# Shaping a nanobody interface on a tRNA methyltransferase

The target is tRNA (cytidine(34)-2'-O)-methyltransferase from Pseudomonadota.

Target sequence: MGHSIDIALFEPQIPPNTGNILRLCANTQSHLHLIQPMGFEINEKTLKRAALDYITPNCYTIYPDIDTFLAKQIHKKIWCASTKANTPYHKIRYSPGNILLFGAETHGLPVNILKNYASIRIPMAPDQRSLNLSNSVAIILYHALYQNDFFNLR

Starting nanobody, numbered sequentially rather than by an antibody scheme: QVQLQESGGGLVQAGGSLRLSCAASGSTSSIFVTGWYRQAPGKEREFVAGILSDGDTFYADSVKGRFTISRDNDTVYLQMNSLKPEDTAVYYCAAGGRFIRQRSGLWQYWGQGTQVTVSS

Predicted structure:
Amino acid sequence: MGHSIDIALFEPQIPPNTGNILRLCANTQSHLHLIQPMGFEINEKTLKRAALDYITPNCYTIYPDIDTFLAKQIHKKIWCASTKANTPYHKIRYSPGNILLFGAETHGLPVNILKNYASIRIPMAPDQRSLNLSNSVAIILYHALYQNDFFNLR
Amino acid sequence: QVQLQESGGGLVQAGGSLRLSCAASGSTSSIFVTGWYRQAPGKEREFVAGILSDGDTFYADSVKGRFTISRDNDTVYLQMNSLKPEDTAVYYCAAGGRFIRQRSGLWQYWGQGTQVTVSS
């Protein structure tokens, strides 16, 4: 449904992470927004090789760049996940149609995106490496789903 | 700098049509997105429709199927069909360049607005 919580990945670089997130989004009826450039291709052949051939094209959208994504999502609330954010993810109220935007594994989100959009972080022990992207998505998504009584998920 | 001039507003009966125009002048080659917002009395300004420099369009759910945005050179049009009293508002044209290259939000330039009134 288009009324759940959406996930957006900025320039994802690691195919297993994106594959896991595709599966997660399909299982939660969350739409996945993929923002190029990516380090790999998503099409029927690559999905079949990854055993994701049950994923239909209406479960995700590919955008040529971040500007196009932001324009087309002009009136959606966007929460940027960043280790540099001051607000923990659990202190936010997430609503239907909100988009959770995650940065590239290698370089995160651009600074001007972080300056212009609200950001959230996952609390972690100090001086530790970042969480794997797919883990970070699952943590925040399922908290947002919980807040919304899991919509129609059983 | 870019200047935006709206025209085409007016009074129309429910079920009728109007076509708004937004003429852009100045440094228009820097425009990546042009769109329409509206503001009814006592309400916040809300997005209506947008068009990208490559011609791709997008709409608010409330107007899908009734409104069509288009562009001819530096003029953007909003064709509004099957108008309802709820569409009564001041309609504003807005435009901006590519967000990643700017320090401000998406919309850098705004017109003065044109009134659309839909009577029942």

All structures and binding effects here are computed predictions, not experimental findings.

## The CDR3 and CDR2 loops

Versus the starting nanobody, which serves as the first reference, the Phe99Glu, Arg101Asn and Arg103Lys variant is predicted to be the weaker binder. In the reference, Phe99 of CDR3 rests against target Leu70, Ile113, Asn116 and Tyr117, while both arginines only graze the surface. A charge may fit poorly in that largely nonpolar spot, but the variant cannot be placed reliably, so the cause is uncertain.

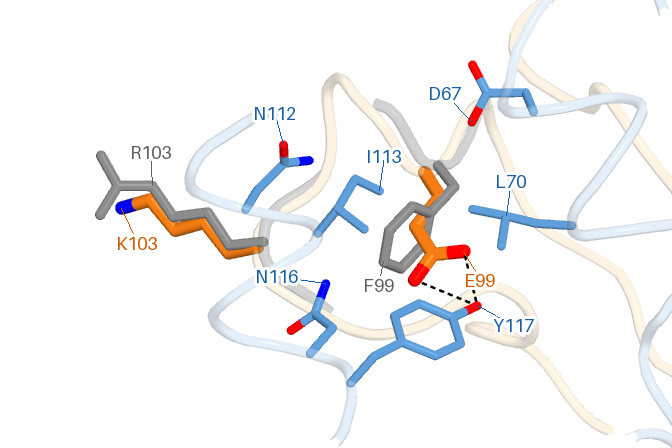
Phe99Glu and Arg103Lys near target Leu70, Ile113, Asn116 and Tyr117, with old side chains gray, new ones orange and target residues blue. In every panel, a dashed line is a polar contact in that particular model; the discussion ignores those that don't recur across predictions.

Combining Leu52Ile, Asp56Tyr and Arg101Pro is expected to impair binding severely. Tyrosine cannot keep the salt bridge between Asp56 of CDR2 and target Lys72, and proline restricts the CDR3 backbone. No dependable pose emerges to show which substitution matters.

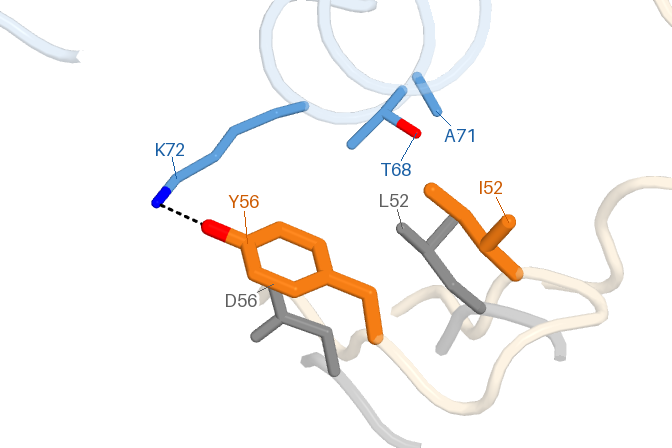
Leu52Ile and Asp56Tyr beside target Thr68, Ala71 and Lys72.

If the binder takes on Arg101Asn alone, its modelled engagement will likely be preserved. The arginine only brushes target Asn112 and the asparagine finds no lasting partner, so little is at stake. The reference is unchanged.

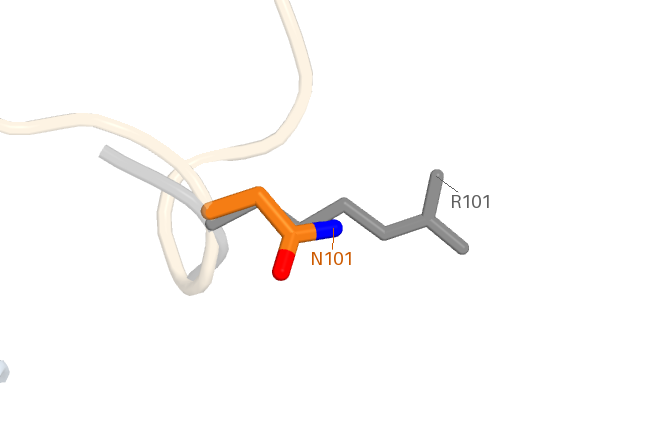
Arg101Asn, with no target residue near enough to draw.

Versus the reference, the Gly96Ala and Arg101Asn variant is predicted to be the stronger binder, and it becomes the new reference. Position 96 has no steady target contact before or after. Elsewhere, binder Gln102 gains a backbone hydrogen bond to target Asn116, and Phe99 trades packing on target Ile113, Asn116 and Tyr117 for Ala71. Since Arg101Asn alone is neutral, alanine is the likely contributor, perhaps by narrowing the loop shapes that glycine allows.

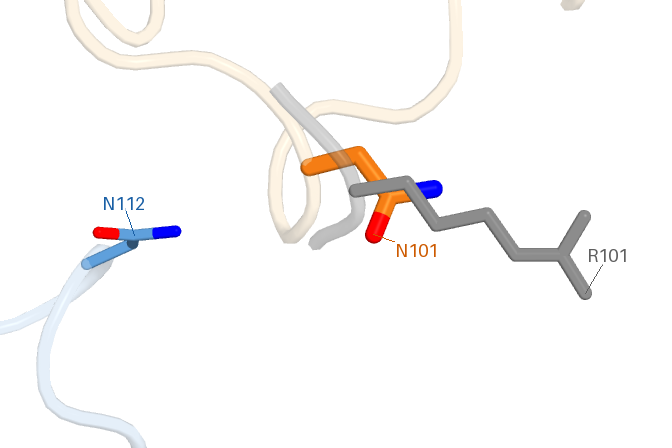
Arg101Asn next to target Asn112.

Gln108Ser probably makes no difference to computed binding and is not kept. Neither side chain at this CDR3 position stays in contact with the target.

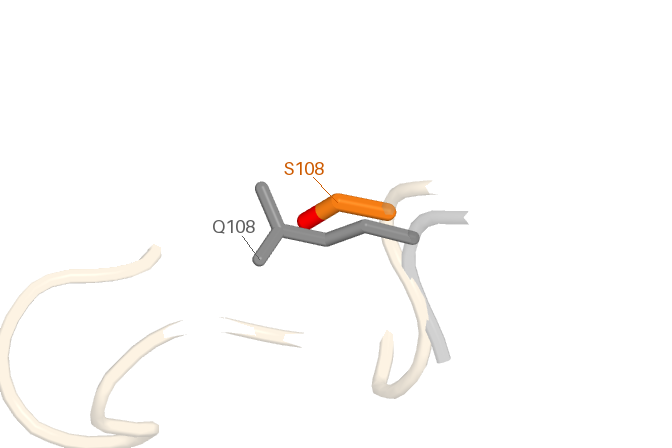
Gln108Ser, with no target residue within drawing range.

## Around target Asp67 and Thr68

If the binder takes on Phe32His, its engagement is expected to be impaired. Phe32 of CDR1 lies against target Asp67 and Thr68, whereas histidine only skims Asp67 and Ala71. The pose shifts, and binder Arg98 loses its salt bridge to target Asp65. The smaller, more polar ring seems to cover this helix less well.

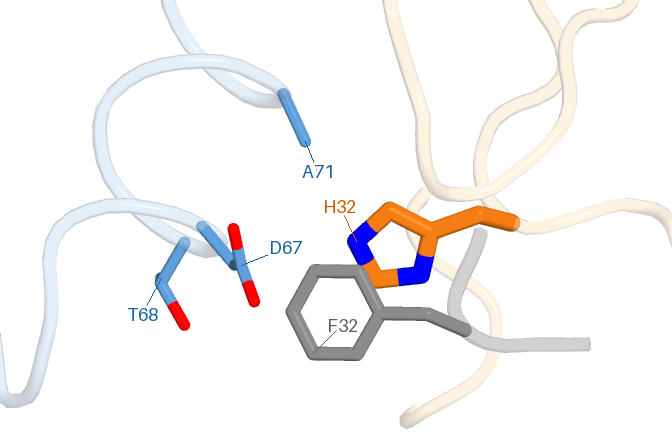
Phe32His with target Asp67, Thr68 and Ala71.

Versus the reference, the Phe32His and Gly105His variant is predicted to be a far weaker binder. Gly105 sits at the edge of target Asn116 and Tyr117. The loss exceeds that from Phe32His alone, suggesting that a ring at 105 crowds the interface or distorts CDR3, though there is no trustworthy pose to confirm either.

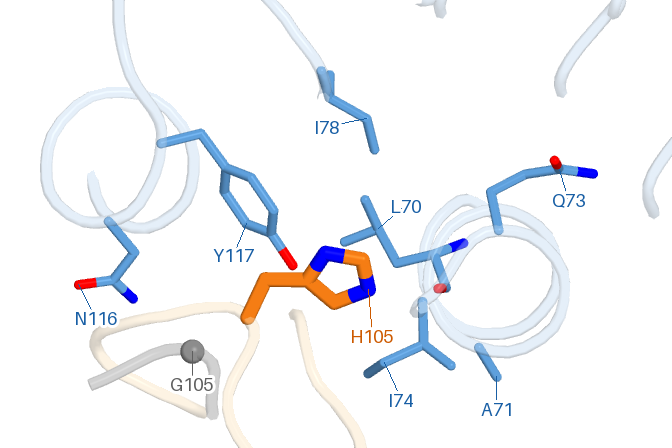
Gly105His, with the variant laid onto the reference pose, near target Ile74, Ile78, Asn116 and Tyr117.

Leu52Tyr with Arg103Lys probably causes a large drop in modelled binding. In the reference, Leu52 leans on target Thr68 and the Arg103 backbone hydrogen-bonds to target Asn116. The variant's placement is unresolved. Lysine retains both charge and backbone groups, making the bulky tyrosine the likelier culprit.

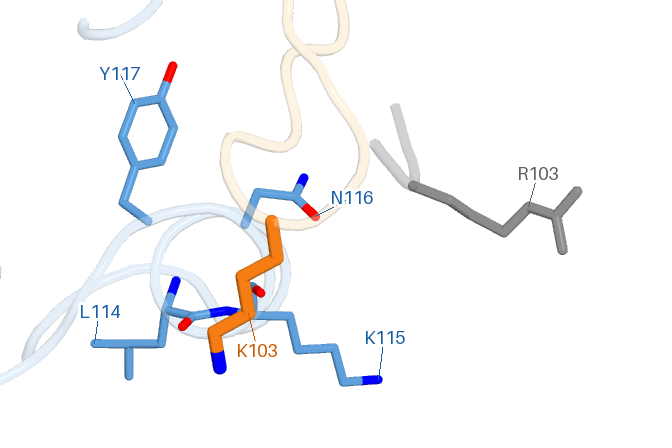
Arg103Lys, with the variant overlaid on the reference pose, beside target Leu114, Lys115, Asn116 and Tyr117.

If the binder takes on Arg98Tyr, its predicted engagement will likely be badly impaired. Arg98 forms salt bridges with target Asp65 and Asp67. Tyrosine holds no steady contact, the pose shifts, and binder Phe99 loses its backbone hydrogen bond to target Asp67. As the only substitution, it offers good evidence that this acidic patch favors a positive partner.

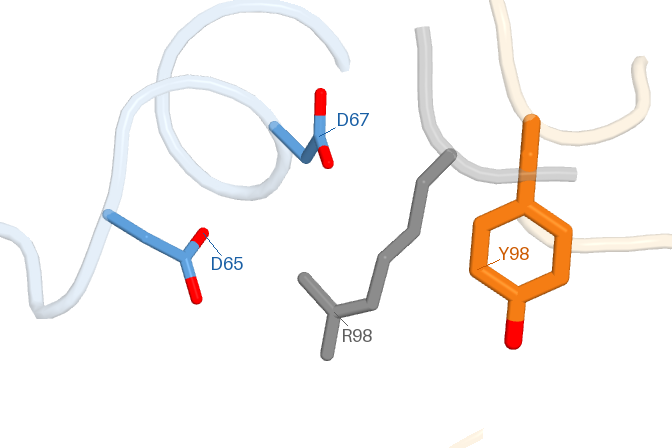
Arg98Tyr with target Asp65 and Asp67.

## CDR3 along target Ile74 and Asn116

Versus the reference, the Phe99Glu, Arg103Lys and Ser104Lys variant is computed to be the stronger binder, and all three substitutions are carried forward. In a shifted pose, position 99 gives up packing on target Leu70, Ala71 and Ile74 and hydrogen-bonds to target Asn116. Lys103 keeps a backbone link to that asparagine, packs against it and target Tyr117, and bonds to the backbone of target Lys115. Lys104 has no stable partner.

This design differs from the unsuccessful first variant only by Ala96 and Lys104. Residues with no direct contact can apparently decide whether nearby substitutions fit, perhaps through loop shape.

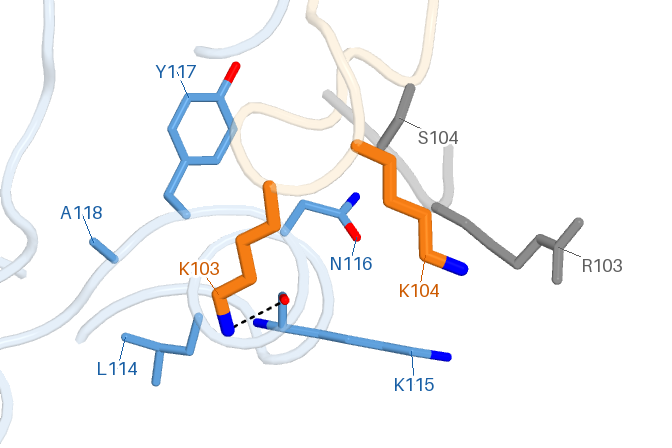
Arg103Lys and Ser104Lys, with the old binder laid onto the new pose, near target Lys115, Asn116 and Tyr117.

Leu106Gly is predicted to improve binding greatly, and it joins the reference. Leucine packs against target Ile74, which glycine hardly reaches. In exchange, binder Ile100 gains packing on target Leu70, and Gln102 gains a hydrogen bond to the backbone of target Lys76. Less bulk or more backbone freedom may let CDR3 settle closer: a side chain can make a contact of its own while obstructing better ones.

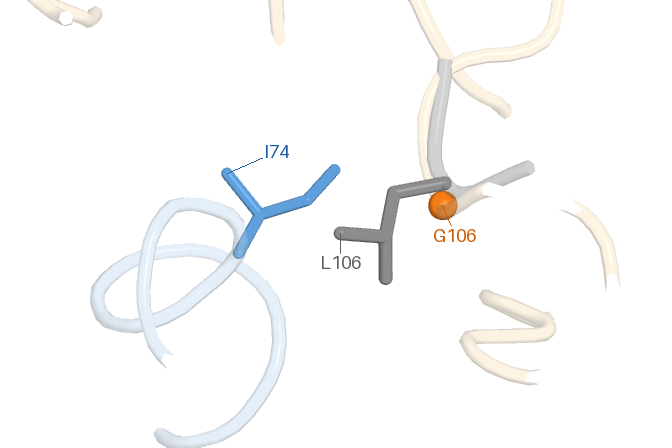
Leu106Gly beside target Ile74.

If the binder takes on Glu99Ile and Lys103Arg, its engagement is expected to be preserved, and the reference stands. Isoleucine loses the hydrogen bond to target Asn116, while arginine adds bonds to the target backbone at Leu114 and Tyr117. These changes may offset each other, or both may be minor.

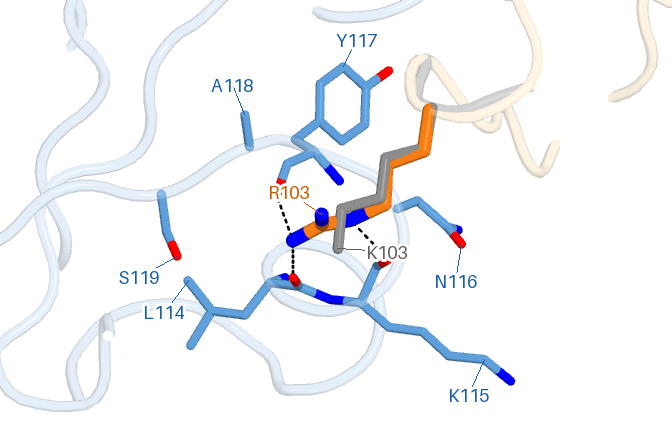
Lys103Arg along target residues Leu114 to Ser119.

Versus the reference, the Phe58Leu and Gln102Asp variant is modelled as the weaker binder. In CDR2, Leu58 keeps contact with target Lys72 but loses His75. Asp102 gains a salt bridge to target Lys77 but forfeits glutamine's hydrogen bonds to the target backbone at Lys76 and Ile78. Aspartate is shorter and lacks an amide donor, and its charge pair apparently cannot repay the combined losses. Either substitution could be responsible.

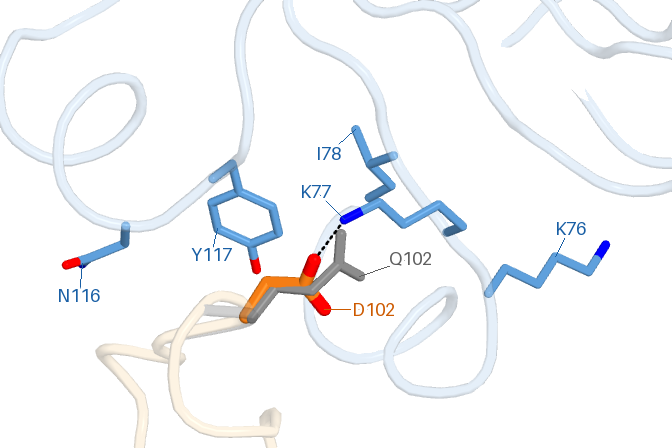
Gln102Asp among target Lys76, Lys77, Ile78, Asn116 and Tyr117.

## The target helix from Asp67 to Lys72 and the interface rim

Together, Val33Ala, Leu52Trp and Arg98Phe are predicted to impair binding sharply. In the reference, Val33 and Leu52 meet target Ala71, and Arg98 pairs with target Asp67. The variant docks differently, with Trp52 bonding to the backbone of target Ile62 and Phe98 lying against target Gln36, Glu41 and Ile62. The result echoes the earlier aromatic replacements at 52 and 98, although the three effects cannot be separated.

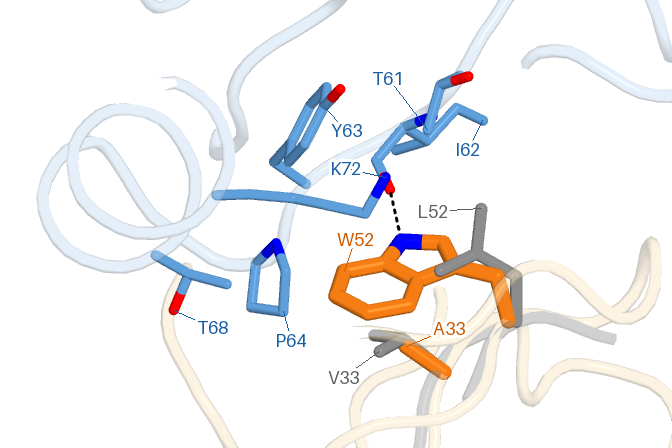
Leu52Trp and Val33Ala, with the old binder laid onto the new pose, near target Ile62, Pro64, Thr68 and Lys72.

If the binder takes on Gly55Asp and Lys104Leu, its computed engagement will likely be preserved. Neither position holds on to the target before or after, which may explain why the change in charge is tolerated. Neither substitution is kept.

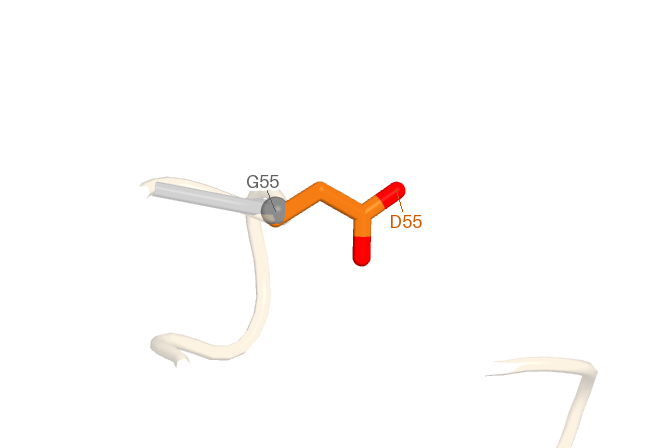
Gly55Asp, with no target residue close enough to show.

Versus the reference, the Lys103Arg variant is predicted to be an equally good binder, so lysine stays. Arginine again adds hydrogen bonds to the target backbone at Leu114 and Tyr117, while losing packing on target Lys115. Extra bonds need not bring a net gain. By comparison, the earlier Glu99Ile also appears to cost little.

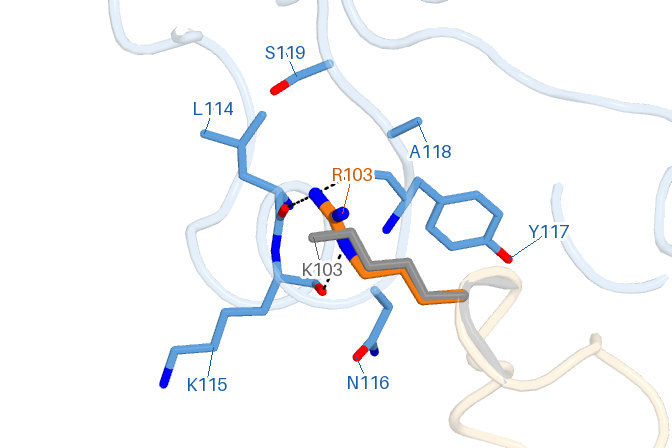
Lys103Arg with target Leu114, Lys115, Asn116 and Tyr117.

Glu99Asn with Ile100Glu probably impairs modelled binding. Ile100 covers a nonpolar patch of target Leu70, Ala71 and Ile74, whereas Glu100 only brushes target Asp67 and Asn112. As the pose shifts, Asn99 gains hydrogen bonds and packing, but binder Asn101 loses its hold on target Asn116. The loss plausibly reflects the cost of replacing a hydrophobic anchor with a carboxylate that prefers water.

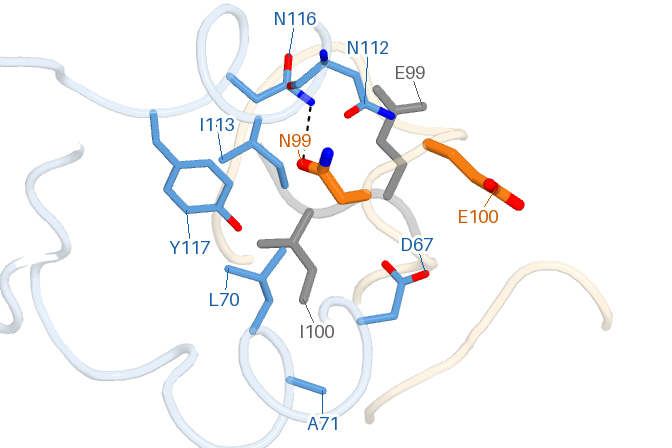
Glu99Asn and Ile100Glu near target Asp67, Leu70, Ala71, Asn112 and Asn116.

If the binder takes on Leu52Thr and Asp56Gly, its engagement is expected to be preserved, and the reference is retained. Thr52 keeps contact with target Lys72 but not Ala71, and Gly56 gives up the salt bridge to that lysine. Binder Phe58 gains packing on target Ile74, which may compensate. The salt bridge seems dispensable in this setting.

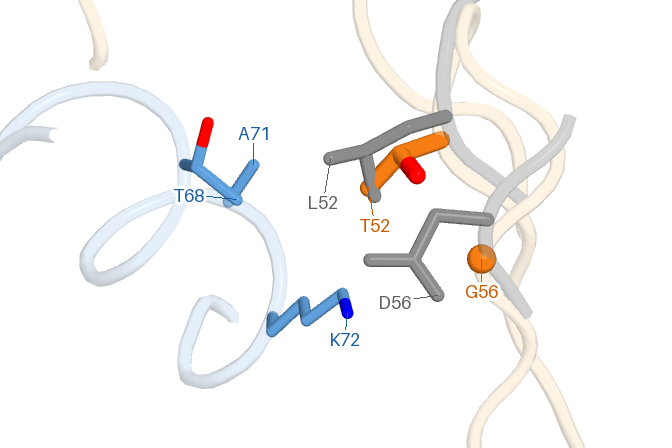
Leu52Thr and Asp56Gly beside target Thr68, Ala71 and Lys72.

## What the target wants from a binder

The best design carries Gly96Ala, Phe99Glu, Arg101Asn, Arg103Lys, Ser104Lys and Leu106Gly, all in CDR3. It is predicted to bind far better than the starting nanobody, and its interface is modelled with confidence.

Final sequence: QVQLQESGGGLVQAGGSLRLSCAASGSTSSIFVTGWYRQAPGKEREFVAGILSDGDTFYADSVKGRFTISRDNDTVYLQMNSLKPEDTAVYYCAAAGREINQKKGGWQYWGQGTQVTVSS

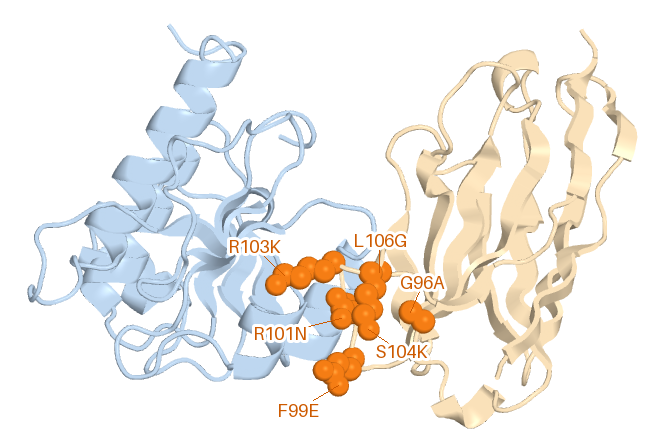
The whole final complex, with the target pale blue, the binder pale orange and side chains that differ from the start as orange spheres.

The predictions favor nonpolar cover for the target surface from Asp67 to His75. The binder supplies it through phenylalanine at 32 and a hydrophobic side chain at 100, supported by Val33, Phe47, Leu52, Phe58 and Trp107. Beside these, arginine at 98 provides a positive partner for target Asp67.

They also favor a CDR3 that hydrogen-bonds to the target backbone, with glutamine at 102 reaching target Lys76 and Ile78, and lysine or arginine at 103 lying along target Lys115 to Tyr117. Binder Asn101 adds a bond to target Asn116. Glycine at 106, and probably alanine at 96, appear to help the loop fit. Binder positions 55, 56, 99, 104 and 108 allow some latitude, depending on context.

The clearest changes to avoid are histidine at 32, loss of the charge at 98 and a return to leucine at 106. Combined substitutions also argue, less directly, against large aromatics at 52, histidine at 105 and acidic side chains at 100 or 102.